Researcher: The target's only cysteine sits among acidic residues at this site on nucleoid-associated protein pc0477, from bacteria.

The target sequence is MGTGFSKKKKEARLIQQQMSLVQNELQNLEVVGVAGSGLVTITLTGDGEMKQVKIKPECVDVEDLEGLEMLIRAAHADAHKRLKEQSPPIPGFPGFLA

The starting minibinder is SPGRRVDISGEAQRLLEEALRAVARRDRDAAFAAFERLQEIYSVEETLIAIRQFFGERGMRAEGRLVHRYFIMYLIYKDQQQQ

How do they meet?

Modeller: Every structure and outcome here is computed, and none comes from an assay. Binder helix 3 lies against target L39, E58 and that cysteine, C59. Helix 4 runs from the target's acidic E63 and D64 to its hydrophobic M70 and L71 and its G36 loop.

Researcher: The first trial mutates the binder with R52L, H68K and L75Y. R52 hydrogen-bonds to the target's V60 backbone, H68 to target D64, and L75 rests on target G36.

Modeller: That is a large predicted loss. No reliable pose emerges, so the three mutations cannot be judged separately.

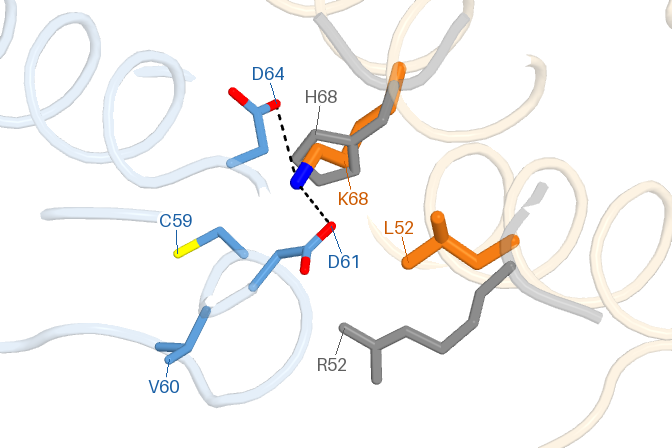
H68K and R52L near target C59, V60, D61 and D64, with old side chains gray, new ones orange and target residues blue. Each close-up shows one of several predicted models, with close polar atoms joined by dashes; a bond that most other predictions lack is treated as absent in the text.

Researcher: What about I72S and D79S? In helix 4, I72 touches target G67 and L71, while D79 touches A35 and hydrogen-bonds to the G36 backbone.

Modeller: Computed binding drops sharply, with no dependable placement. Serine is probably too small to replace either the hydrophobic contact or the hydrogen bond.

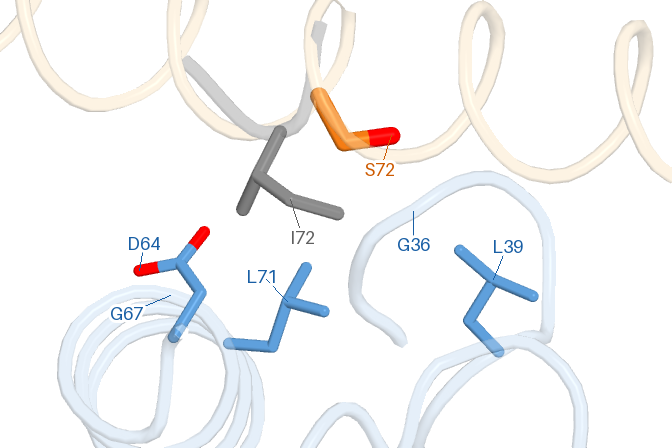
I72S with target G36, L39, D64, G67 and L71.

Researcher: Next, V44I and I49L in helix 3, with L75Y. The parent's residues touch target L39, E58 and G36, respectively.

Modeller: The calculation strongly disfavors it and settles on no pose. Tyrosine may crowd the glycine loop, though it has not been isolated.

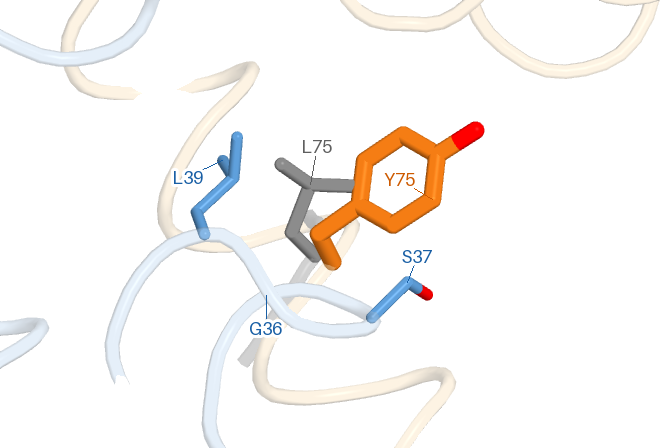
L75Y with target G36, S37 and L39.

Researcher: And R52M, R69K and Q83F? R52 bonds to target V60, R69 forms salt bridges with D64 and E66, and the terminal Q83 grazes K81.

Modeller: This is a much poorer predicted binder. Lysine preserves the charge, but without a trustworthy pose the cause stays open.

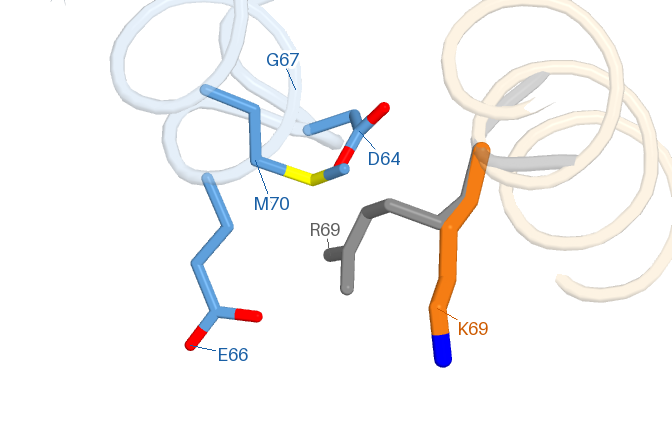
R69K laid onto the parent's pose, with target D64, E66, G67 and M70.

Researcher: Take L48A, R69Q and Q83D. L48 lies against target L39, E58 and C59, R69 pairs with the two acids, and Q83 brushes K81.

Modeller: The predicted loss is large, and the binder's position is uncertain. Less hydrophobic bulk and a more negative charge may both count against it.

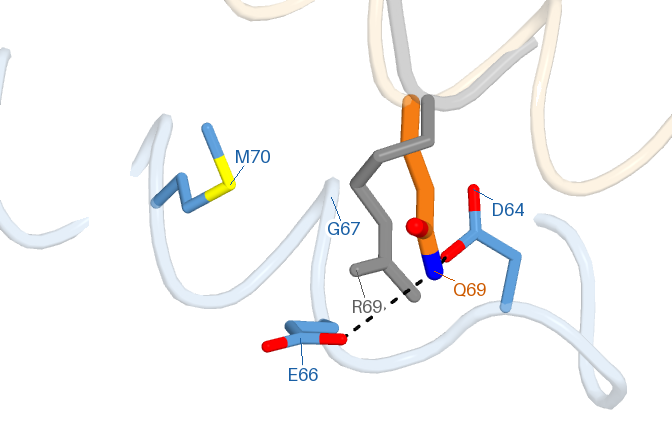
R69Q with target D64, E66, G67 and M70.

Researcher: How about L48W and I49M? These helix 3 neighbors both touch target E58, and L48 also reaches L39 and C59.

Modeller: The pair is computed to be very unfavorable, leaving no convincing complex. Tryptophan may not fit the space leucine fills.

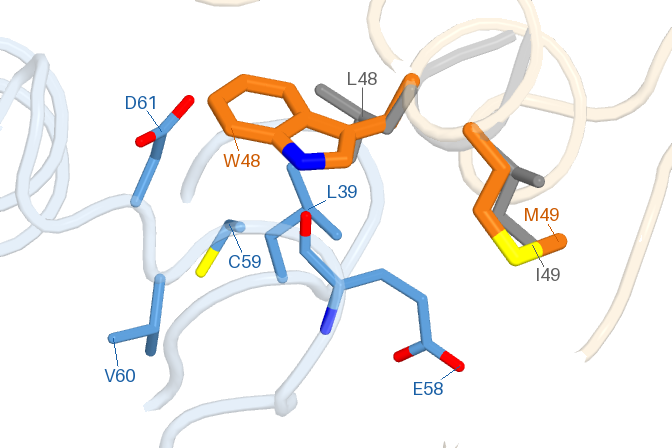
L48W and I49M laid onto the parent's pose, with target L39, E58, C59, V60 and D61.

Researcher: Now H68Q, L75I and D79R, along helix 4. H68 bonds to target D64, and the other two meet the G36 loop.

Modeller: Computed binding falls steeply, again without a reliable pose. Reversing the charge at 79 could spoil the backbone hydrogen bond, since arginine's side chain cannot accept one.

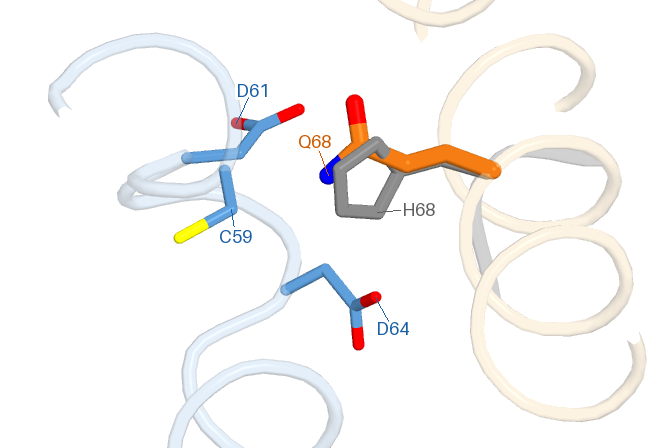
H68Q laid onto the parent's pose, with target C59, D61 and D64.

Researcher: What happens with L48A and M73G? L48 covers target L39, E58 and C59, while M73 only skims target M70.

Modeller: It is a poorer predicted binder. A48 retains only E58, and binder H68 moves from target D64 toward E58 and C59. Lost packing is a likely cause, although glycine may also weaken helix 4.

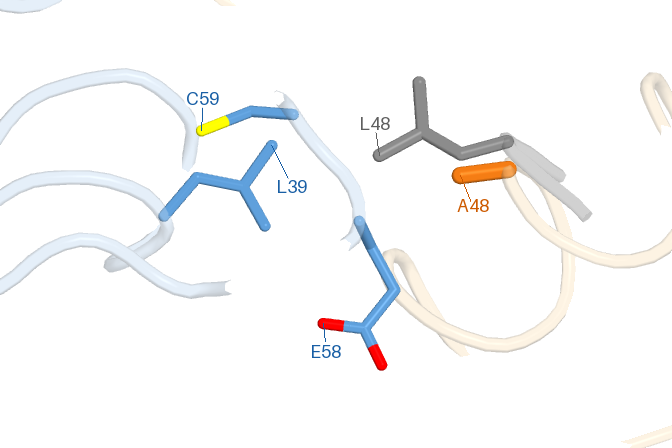
L48A with target L39, E58 and C59.

Researcher: Consider A62E and I76L in helix 4. A62 has no lasting target contact, and I76 sits on target M70, L71 and A74.

Modeller: This gives a predicted gain and becomes the parent. E62 stays clear of the target and L76 holds only M70, so the contacts do not explain it. Both replacements are good helix formers.

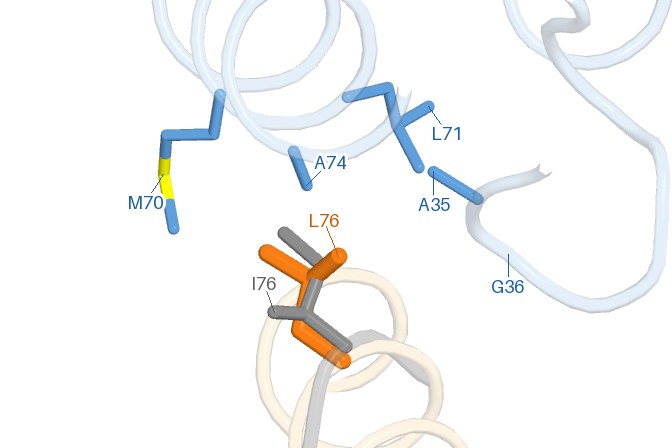
I76L with target A35, G36, M70, L71 and A74.

Researcher: Then E45K, I49R and D79E? E45 in helix 3 forms a salt bridge with target K56, I49 touches E58, and D79 bonds to the G36 backbone.

Modeller: The set is heavily disfavored by the calculation. R49 pairs with target E58, and E79 bonds to the G36 and S37 backbones, but the K56 bridge disappears and binder L48 leaves C59. The new polar contacts apparently fail to compensate.

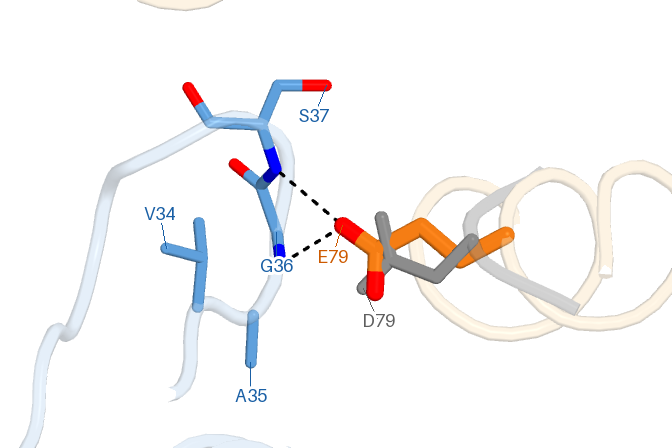
D79E with target V34, A35, G36 and S37.

Researcher: Suppose we take E45D, L48I and I49Y. All three parent residues touch target E58, with E45 also bridging to K56 and L48 reaching L39 and C59.

Modeller: Computed binding goes down. Y49 hydrogen-bonds to target E58, and D45 keeps the bridge but sits close to E58's like charge. I48 misses C59, and binder H68 releases D64. Repulsion and looser packing may both contribute.

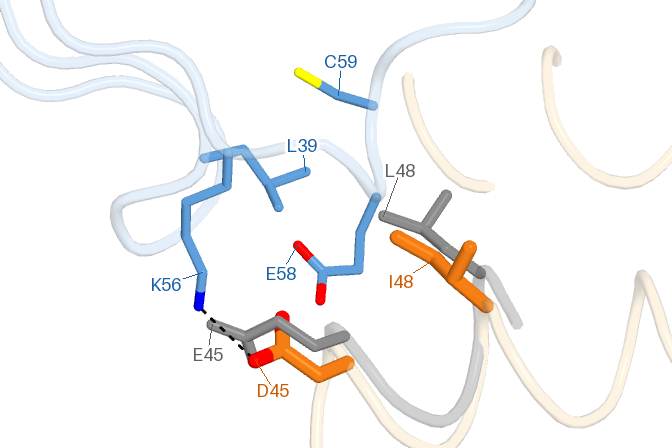
E45D and L48I with target L39, K56, E58 and C59.

Researcher: What of S1I and E45H? The terminal S1 makes a backbone hydrogen bond to target E58, and E45 pairs with K56.

Modeller: The result is a predicted loss. H45 bonds to target E58, but the K56 bridge goes, and binder I1 and I49 lose E58. Position 45 may need glutamate's charge and reach.

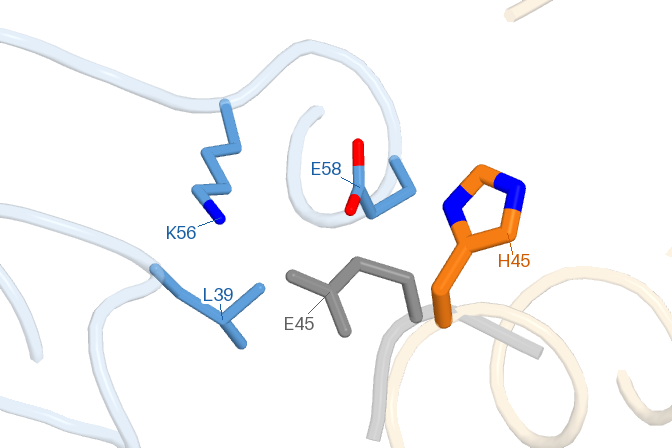
E45H with target L39, K56 and E58.

Researcher: Next are Y70E and L75A in helix 4. Binder Y70 has no regular target contact, and L75 rests on target G36.

Modeller: The calculation favors them, and both carry forward. A75 still touches G36, and E70 makes no steady contact. Binder R65 gains a salt bridge to target D61, while H68 trades D64 for the E58 backbone. A small side chain may let the helix settle against the loop, though the credit cannot be divided.

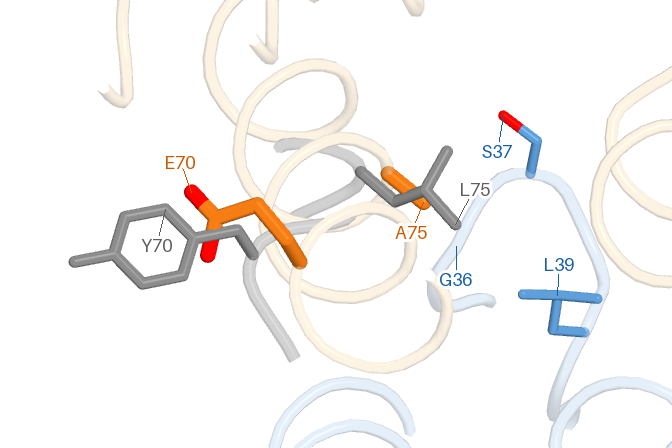
L75A and Y70E with target G36, S37 and L39.

Researcher: And R52K with F54Y, in helix 3? R52 bonds to the target's V60 backbone, while F54 has no persistent target contact.

Modeller: Computed binding is essentially unchanged, so the parent stays. Neither new residue holds the target, which suggests that the V60 bond is dispensable here.

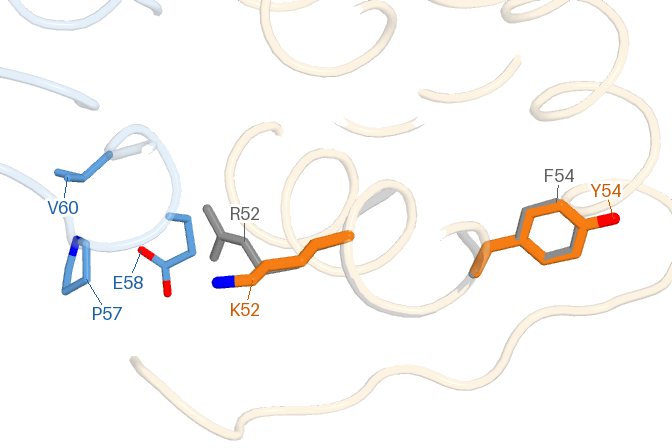
R52K and F54Y with target P57, E58 and V60.

Researcher: How do G64K, R69T and Y77W fare in helix 4? Binder G64 and Y77 lack steady target contacts, and R69 bridges to target D64 and E66.

Modeller: They make a better predicted binder, which is the new parent. K64 forms salt bridges with target D61 and E63, while T69 and binder H68 hydrogen-bond to D64. W77 has no steady contact, and R65 gives up D61. Positive charge may be better placed at 64 than at 69, and replacing glycine may stabilize the helix.

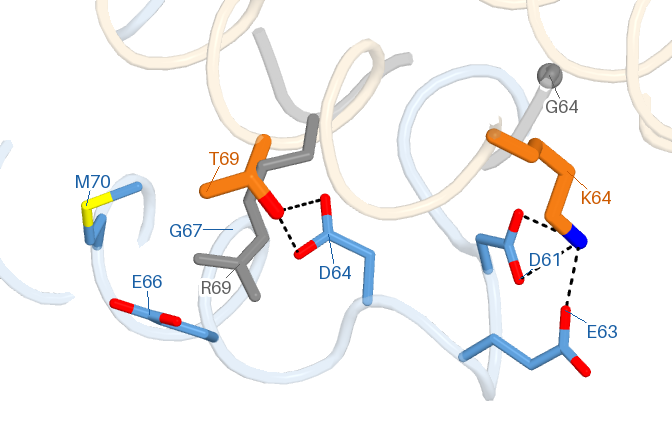
R69T and G64K with target D61, E63, D64, E66, G67 and M70.

Researcher: What about I49F and R61K? I49 leans on target E58, and R61 in helix 4 pairs with target E63.

Modeller: They are computed to be unfavorable. F49 still touches E58 and K61 keeps the salt bridge, so the contacts offer no clear reason.

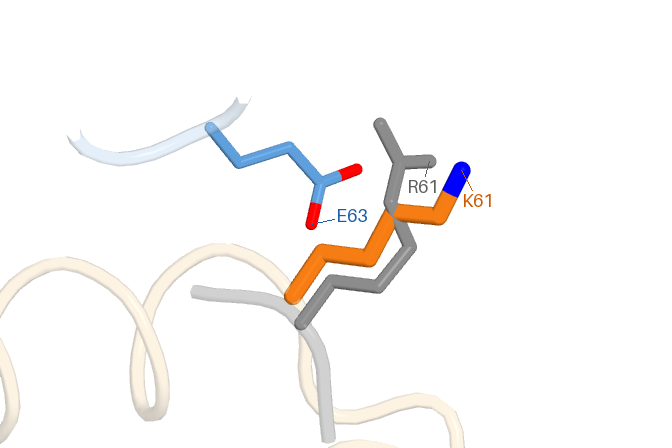
R61K with target E63.

Researcher: And R65Q with D79M? R65 lies along target E63 and D64, while D79 touches A35 and bonds to the G36 and S37 backbones.

Modeller: There is a large predicted loss. The binder adopts a different pose, with M79 on target A12 and I15, and Q65 just grazing E25. The two charged residues may help hold helix 4 in place.

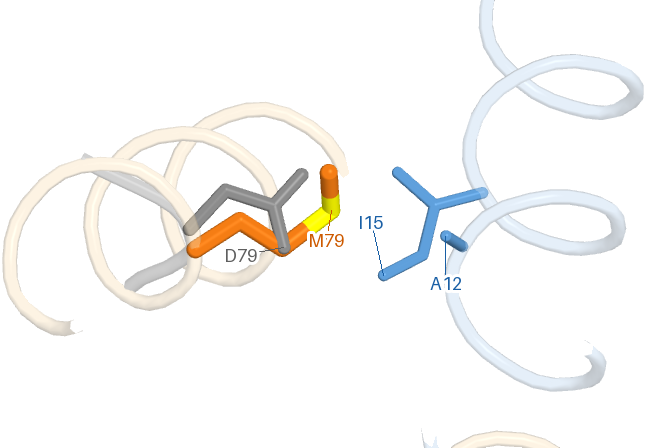
D79M with target A12 and I15, the old binder laid onto the new pose.

Researcher: Which design comes out best overall?

Modeller: The one carrying A62E, G64K, R69T, Y70E, L75A, I76L and Y77W. It is a far better predicted binder than the start, and its interface is modelled with confidence.

Its sequence is SPGRRVDISGEAQRLLEEALRAVARRDRDAAFAAFERLQEIYSVEETLIAIRQFFGERGMREEKRLVHTEFIMYALWKDQQQQ

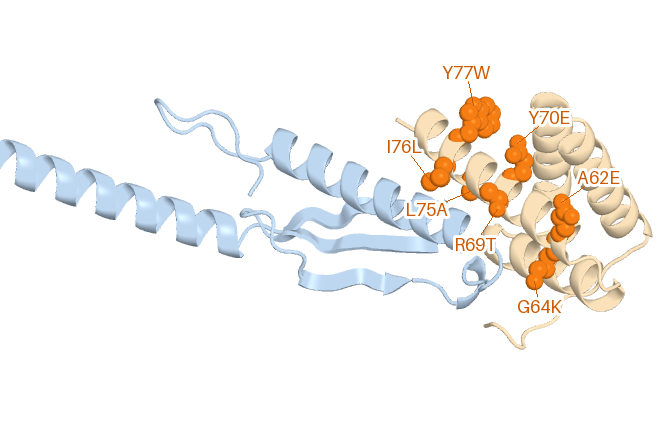
The whole final complex, target pale blue and binder pale orange, with side chains that differ from the start as orange spheres.

Researcher: So what does this target want from a binder?

Modeller: In helix 3, the predictions favor glutamate at 45 facing target K56, and medium-sized aliphatic residues, V44, L48 and I49, over target L39, E58 and C59.

In helix 4, they favor R61, K64 and R65 beside the target's acidic D61, E63 and D64, with H68 and T69 hydrogen-bonding to D64. Binder I72, M73 and L76 supply hydrophobic cover for target G67, M70 and L71. The target's G36 loop suits a small residue at 75 and aspartate at 79 to bond with its backbone.

They argue against tyrosine at 75, reshaping L48 or I49, and replacing E45 or D79. Those mutations all came with others, so the evidence against any one of them is indirect.